The surface this binder covers is part helix and part strand, a patch where acidic side chains lie beside small and medium-sized nonpolar ones. It belongs to an HMA domain-containing protein from Moraxella, and the sequence shown may be just one domain of that protein. The binder is a 75-residue helical minibinder that meets the patch mainly with its first and fourth helices. All structures and binding outcomes here are computational predictions, not measured results.

Target sequence: MTTLNLTIDGMTCGGCSASVQRALQALDGVALMSISHEDGHAVVSFDDTRLSEQHILDAIEEAGFDVAIVAQ

Starting binder sequence: SRERKRRIVERALRMIRLVLRQGSPEARYFREAERVAERFLNGEASDDELRAFAERPVESANALRLRRLFFAAAA

Predicted starting complex, target first:
């Protein structure tokens, strides 16, 4: 399992974090570990043998949010 | 269409600014991308300029995603 730290713009309330959660639940092998709409930050775990970071970013954008990976 | 291309570049610009806001180790690359995107939206840069920028070798996930957006806009 690989961990991603994401910055997500456009989350204005707790309902928006539920939308992100639903978008990620549609993907096989992805788990939302934490999300903060106040900070615009999320931590996601995924199986990198099944899907890539781009699939996760695509899903979040399709839900209506801007997203980028937090560089280490 | 030209309208579709503009929307793709606007999405790319929002992503670029999000990356820059958080303090990226690739800030120089993303500031250059920002200038190209802004010039394209102002009518000052062509599809060929987007494509040329997108052809630069990149490895990080954020840069690969920007490249994909620029290629899509230039297509």
């Amino acid at each position: 399992m690989t961990t991603l730290n994401l910055t997500i713009d456009g989350m204005t309330c707790g309902g928006c974090s539920a939308s992100v959660q639903r978008a990620l639940q549609a993907l096989d092998g992805v788990a939302l570990m934490s999300i903060s709409h106040e900070d615009g930050h999320a931590v996601v775990s995924f199986d990198d043998t099944r899907l890539s970071e781009q699939h996760i970013l695509d899903a979040i954008e399709e839900a209506g949010f801007d997203v980028a990976i937090v560089a280490q | 269409s030209r309208e579709r291309k503009r929307r793709i570049v606007e999405r790319a610009l929002r992503m670029i600014r999000l990356v820059l806001r958080q303090g990226s180790p690739e800030a120089r690359y993303f500031r250059e991308a920002e200038r190209v995107a802004e010039r394209f939206l102002n009518g000052e840069a062509s599809d060929d300029e987007l494509r040329a920028f997108a052809e630069r070798p990149v490895e990080s996930a954020n840069a690969l995603r920007l490249r994909r957006l620029f290629f899509a806009a230039a297509a």

Each design is made from the current lead and compared with it, beginning with the starting binder.

What does L18Y do in the binder's first helix?

It makes the binder far less likely to bind, by the model. Binder Leu18 rests against the target's strands at Thr7, Asp9, Asp66, Val67 and Ala68. With tyrosine the model finds no reliable placement for the binder, which suggests that the ring is too large for this spot.

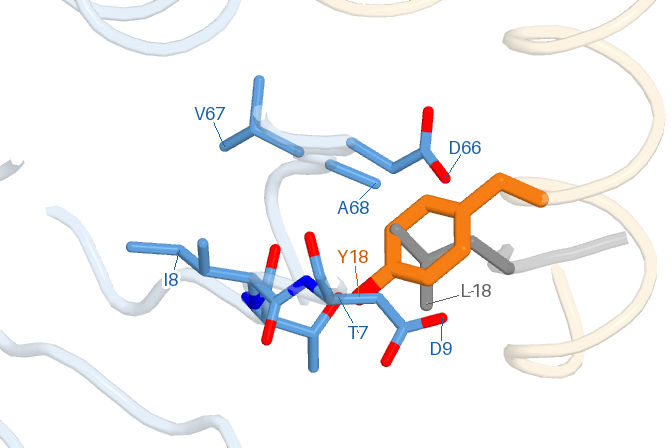
L18Y is shown with the old side chain in gray, the new one in orange, and target residues including Thr7, Asp9, Asp66 and Ala68 in blue. Each close-up shows one of several predicted models, with close polar atoms joined by dashes; the description keeps to bonds found in a majority of the models.

How does L18I fare at the same position?

This design is a better predicted binder and becomes the current lead. Binder Ile18 touches the same target residues as leucine does, so the contacts alone do not explain the gain. Isoleucine is equally large and nonpolar but branches closer to the backbone, a shape that may fit the strands more snugly.

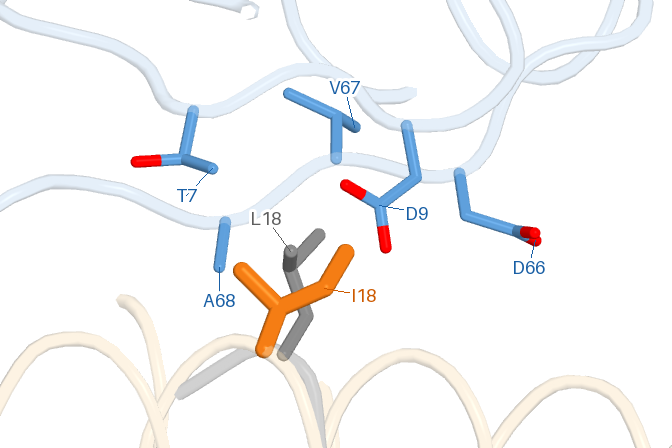
L18I is shown with target Thr7, Asp9, Asp66, Val67 and Ala68.

What happens with R65M, in the fourth helix?

The substitution is predicted to impair binding. Binder Arg65 forms salt bridges with target Asp58 and Glu61, hydrogen-bonds to Gln54 and lies against Leu57. Methionine touches target Leu57, Glu61 and Val67 but makes none of those polar bonds. Although contacts also shift elsewhere, the likely lesson is that nonpolar contact alone serves this acidic helix less well.

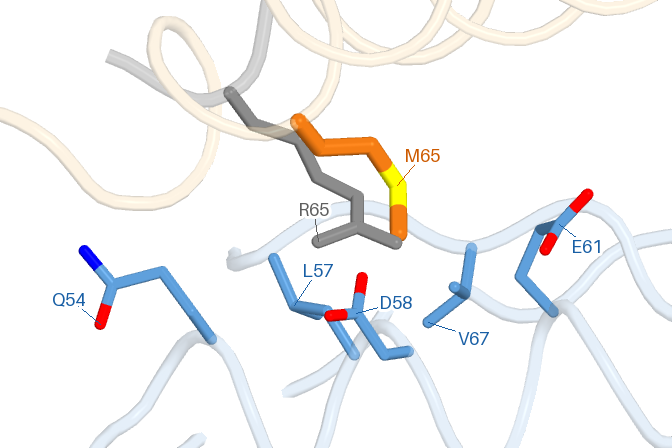
R65M appears beside target Gln54, Leu57, Asp58, Glu61 and Val67.

What is the effect of D47A/F71L?

Predicted binding is essentially unchanged, and the pair is not kept. Binder position 47 lies in the third helix and position 71 in the fourth, and neither is in lasting contact with the target before or after the change.

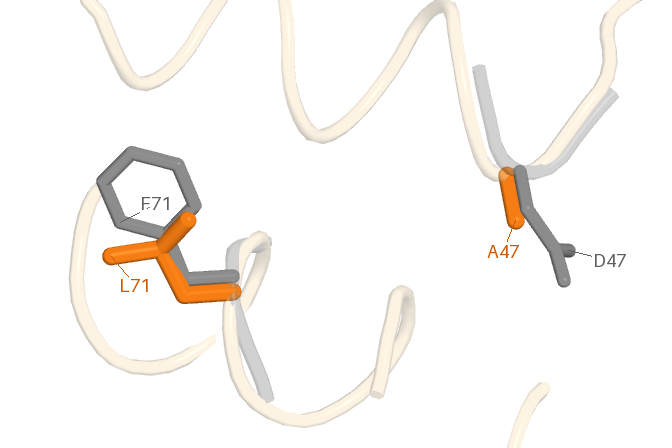
D47A/F71L is shown with no target residue near enough to draw.

How does I18T compare with the current lead?

It scores far below it. Binder Ile18 sits on the target's strands, whereas the threonine design cannot be placed with confidence. Threonine also branches near the backbone, but it is smaller and carries a hydroxyl, so branching alone seems insufficient. Taken with the tyrosine result, this points to a need for a medium-sized nonpolar side chain.

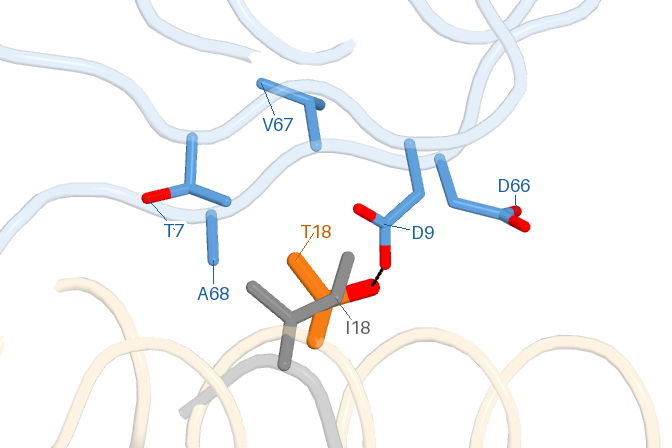
I18T is seen among target Thr7, Asp9, Asp66, Val67 and Ala68.

What follows from R68P in the fourth helix?

The predicted effect is strongly negative. Binder Arg68 pairs with target Asp58, while proline makes no lasting contact, and the hydrogen bond from the backbone of binder Ala61 to target Gln54 also disappears. Proline lacks the amide hydrogen that a helix relies on, so the cost may reflect a distorted helix as well as the lost salt bridge.

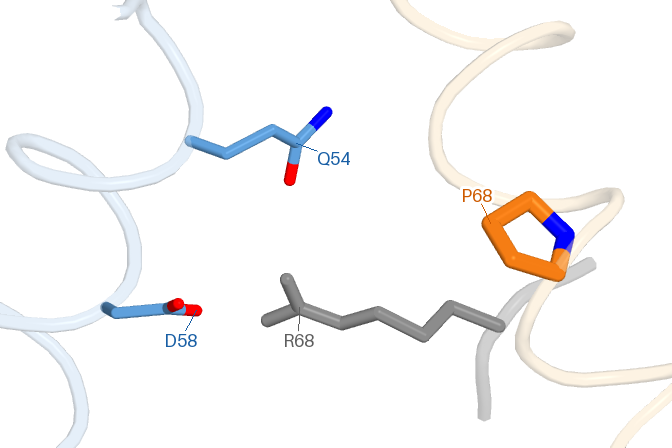
R68P is shown near target Gln54 and Asp58.

How does the model judge R21P/N62Y?

The design is a much poorer predicted binder, with no dependable bound arrangement. In the current lead, binder Arg21 forms a salt bridge with target Asp9, and binder Asn62 touches target Ile69 and hydrogen-bonds to its backbone. Proline could disturb the first helix and tyrosine could crowd the target strand, but their effects cannot be separated.

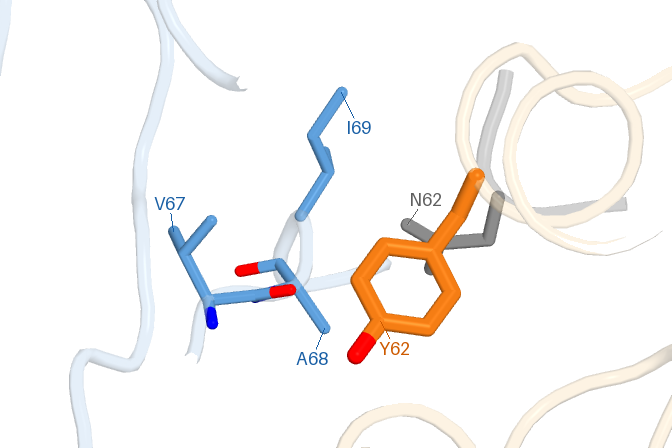
N62Y, with the variant laid onto the earlier design's pose, is shown beside target Val67, Ala68 and Ile69.

What about R21K, which exchanges one positive side chain for another?

It scores below the current lead. The salt bridge from binder Arg21 to target Asp9 is lost, and lysine finds no steady partner in its place. Charge alone is apparently not enough here: arginine's longer reach and broad, flat tip may be what let it hold the aspartate.

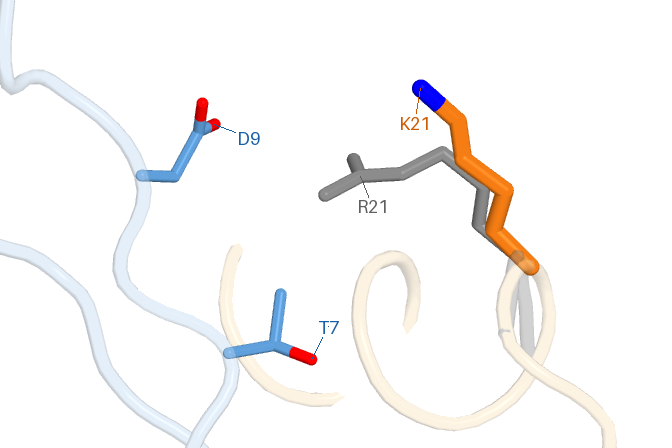
R21K appears with target Thr7 and Asp9.

Where does R65H/A75Q stand?

It scores about level with the current lead and is not carried forward. Binder His65 lies against target Leu57 and Glu61 and hydrogen-bonds to Asp58, giving up arginine's salt bridges and its bond to Gln54. Binder position 75, at the chain's end, stays out of the interface. Elsewhere a few contacts are lost, while binder Arg11 gains hydrogen bonds to the backbone of target Glu61 and Phe65, so gains and losses may cancel.

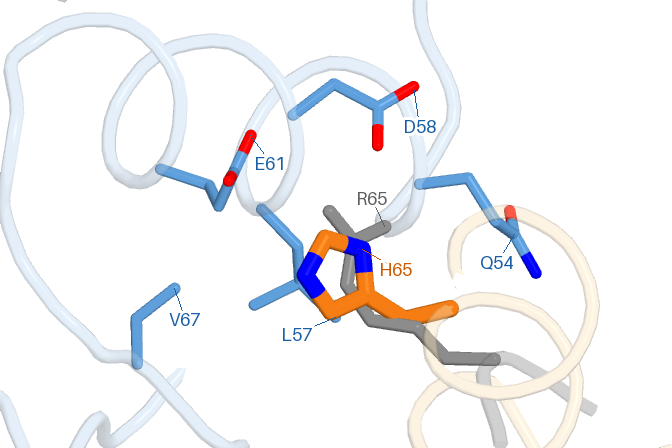
R65H is shown with target Gln54, Leu57, Asp58, Glu61 and Val67.

And what does R65S do?

Serine is predicted to impair binding severely, leaving the binder's position on the target uncertain. It is polar, but probably too short to cover target Leu57 or to reach Asp58 and Glu61 as binder Arg65 does. The smaller penalty for methionine suggests that bulk matters here alongside polar bonding.

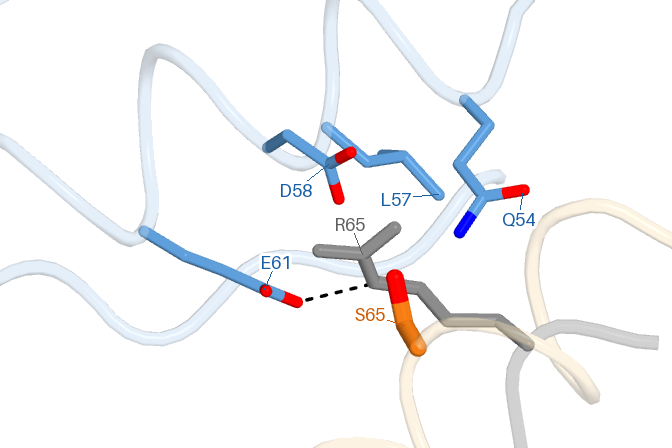
R65S is seen next to target Gln54, Leu57, Asp58 and Glu61.

What comes of M15E/R65P?

By the model, this design is far less likely to bind, and no clear complex emerges. Binder Met15 only grazes target Val67 and Ala68, but glutamate there would bring negative charge toward an acidic surface. Proline removes the salt-bridging side chain of binder Arg65 and may bend the fourth helix. Either substitution, or both, could be responsible.

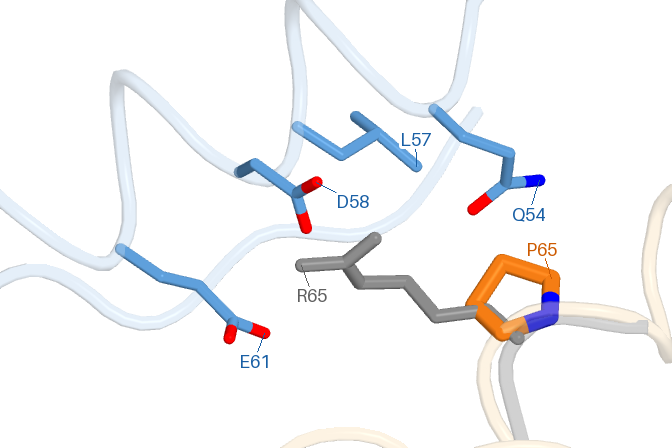
R65P, with the variant overlaid on the earlier design's pose, is shown by target Gln54, Leu57, Asp58 and Glu61.

How does the binder respond to V19W in its first helix?

It becomes a far poorer predicted binder. Binder Val19 makes only glancing contact with target Ala68, yet with tryptophan the model cannot settle on a bound position. A lightly engaged residue need not have room around it, and the large ring may keep the helix from seating against the strand.

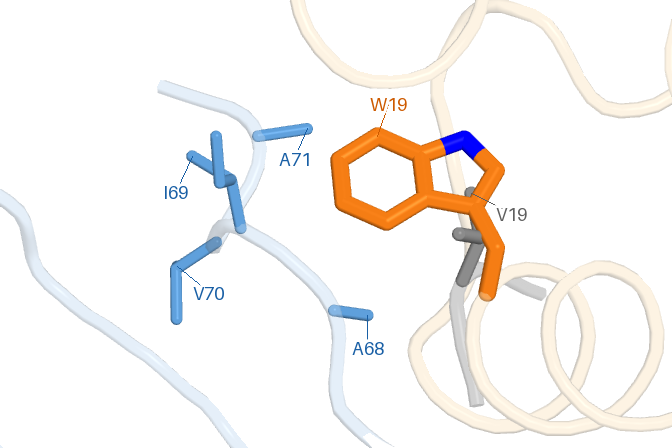
V19W appears alongside target Ala68, Ile69, Val70 and Ala71.

What does V19I do in the same place?

The predicted effect is neutral, so valine stays. One carbon larger, binder Ile19 turns the glancing touch on target Ala68 into firmer contact. The position evidently accepts a small increase in size, but an added contact does not necessarily improve the prediction.

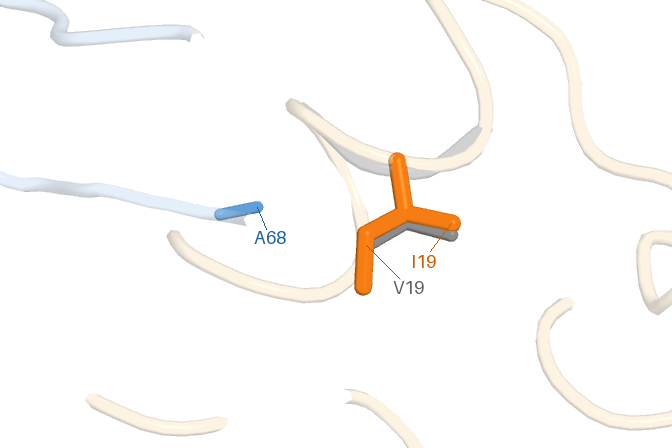
V19I is shown with target Ala68.

What is the result of R65H/A72R?

The pair is predicted to improve binding, and this design becomes the current lead, with L18I retained. Binder Ala72 has no steady partner, whereas Arg72 forms a salt bridge with target Glu61. Binder His65 again touches target Leu57 and Glu61 and bonds to Asp58, and binder Arg11 again gains its bonds to the target backbone. Binder Ile18 and Pro25 lose touch with target Val67 and Ala71, respectively. Since R65H/A75Q is neutral, Arg72 plausibly makes the difference, though A72R is not tested alone.

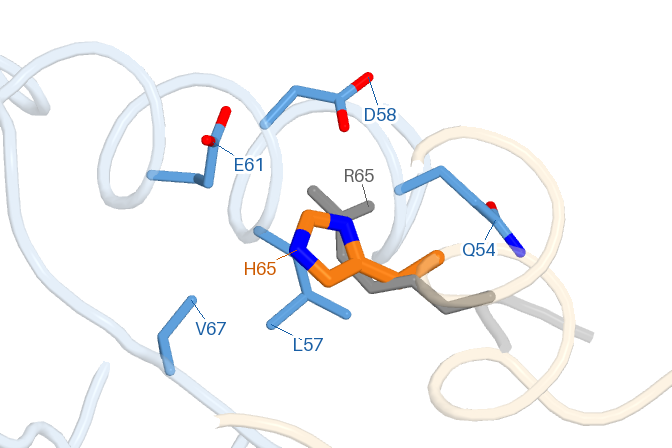
The R65H substitution of this pair is shown with target Gln54, Leu57, Asp58, Glu61 and Val67.

How does A61E/L64R fare in the fourth helix?

It is about as likely to bind as the current lead, by the model, and is not kept. Binder Glu61 retains alanine's contact with target Glu53 and adds one with target Ile69, but it sets its negative charge close to that of Glu53. Binder Arg64 loses the contact that leucine makes with target Gln54. These changes, with some reshuffling elsewhere, may offset one another or may each matter little.

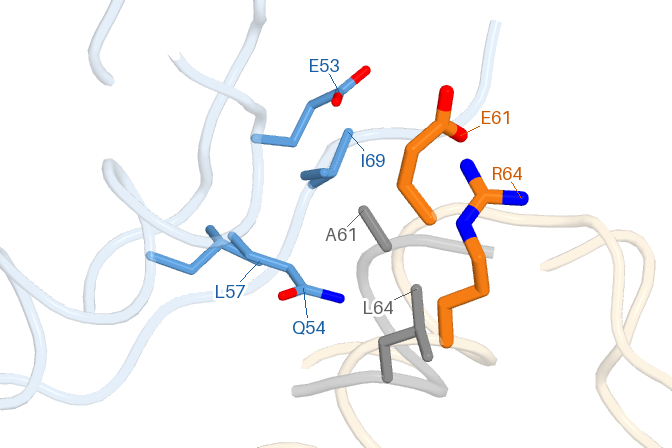
A61E/L64R is seen with target Glu53, Gln54, Leu57 and Ile69.

What does R72Y change?

This design scores below the current lead. Tyrosine makes no lasting contact, so the salt bridge from binder Arg72 to target Glu61 is gone, and binder Arg11 loses its bonds to the backbone of target Glu61 and Phe65. New contacts along the target's Val67, Ala68 and Val70 apparently do not compensate. This single substitution supports the idea that Arg72 contributes in its own right.

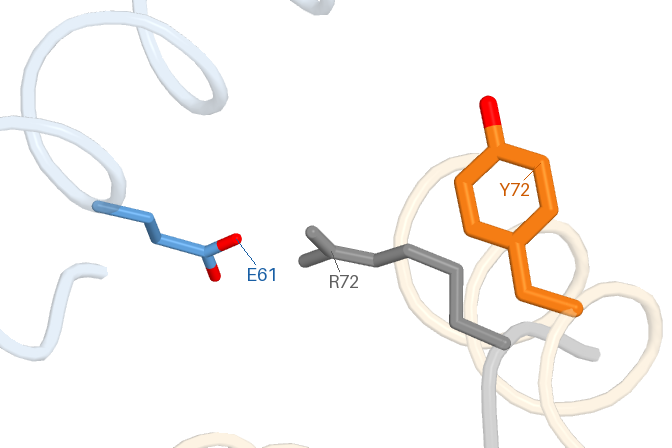
R72Y is shown near target Glu61.

What happens with A61Q/H65V?

The predicted effect is large and negative, and the binder has no reliable placement. In the current lead, binder Ala61 touches target Glu53, while binder His65 covers target Leu57 and bonds to Asp58. Short, nonpolar valine cannot make that bond, which fits the other results at position 65, but a contribution from the glutamine cannot be excluded.

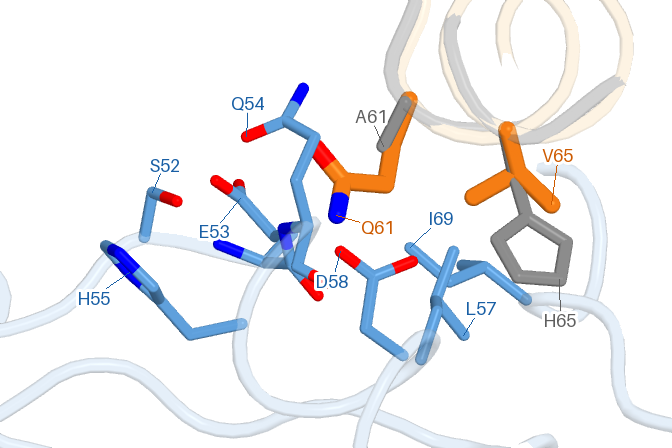
A61Q/H65V appears among target residues including Glu53, Gln54, Leu57, Asp58 and Ile69.

How does F70L compare?

It scores much the same as the current lead and is not adopted. Although binder position 70 belongs to the fourth helix, neither phenylalanine nor leucine there is in steady contact with the target, which probably explains why the exchange matters so little.

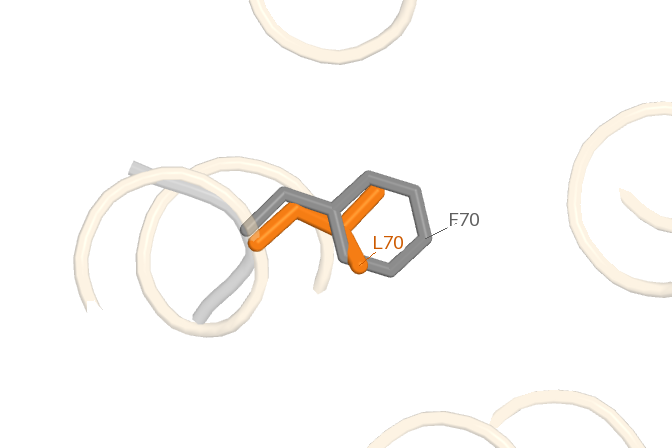
F70L is shown with no target residue close enough to appear.

What does the model make of R14L/V19L?

The design is much less likely to bind, by the model, which gives it no convincing position on the target. Binder Arg14 lies against target Asp66 and forms a salt bridge with it that leucine cannot supply. Leucine at binder position 19 may also fit differently from valine, which just brushes target Ala68. The loss cannot be assigned to either substitution alone.

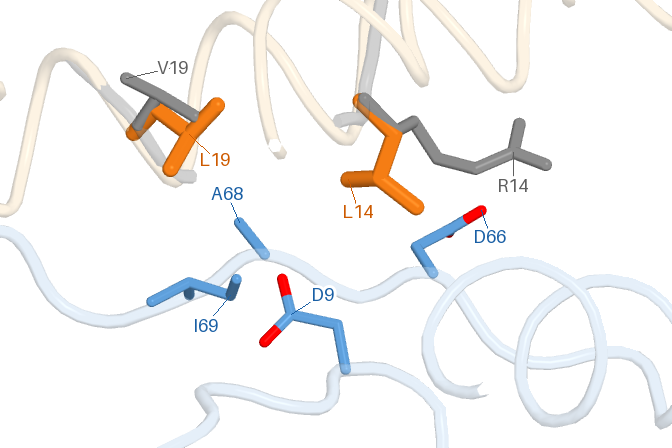
R14L/V19L is shown with target Asp9, Asp66, Ala68 and Ile69.

Which design is the best overall?

It is the one carrying L18I/R65H/A72R, a far better predicted binder than the starting design, with an interface that is modelled confidently.

Final binder sequence: SRERKRRIVERALRMIRIVLRQGSPEARYFREAERVAERFLNGEASDDELRAFAERPVESANALHLRRLFFRAAA

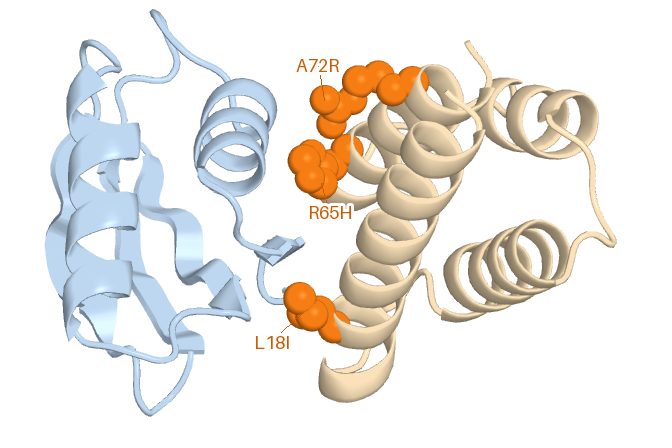
The whole final complex is shown with the target in pale blue, the binder in pale orange and the side chains that differ from the start as orange spheres.

What, then, does this target want from a binder?

The predictions favor a closely fitted nonpolar contact on the strands, with arginines placed to meet the surrounding acids. At binder position 18, isoleucine does best among the residues tried, ahead of leucine and far ahead of tyrosine or threonine. Beside it, position 19 suits valine or isoleucine. Binder position 65 appears to need both enough bulk to cover target Leu57 and a polar group that reaches Asp58, as arginine and histidine provide.

Around these, binder Arg21 pairs with target Asp9, binder Arg68 with target Asp58, and binder Arg72 with target Glu61, and the single substitution tried at each lowers predicted binding. Binder Arg11 meets target Glu61 and Asp66, binder Arg14 also meets Asp66, and binder Gln22 and Asn62 hydrogen-bond to the backbone of target Ile69, although no design isolates these roles.

The predictions disfavor large aromatic rings at binder positions 18 and 19, short or purely nonpolar side chains at 65, and even lysine in place of Arg21. Every design with a new proline in a contacting helix also fares much worse. Substitutions away from the interface, at binder positions 47, 70, 71 and 75, show no sign of changing predicted binding.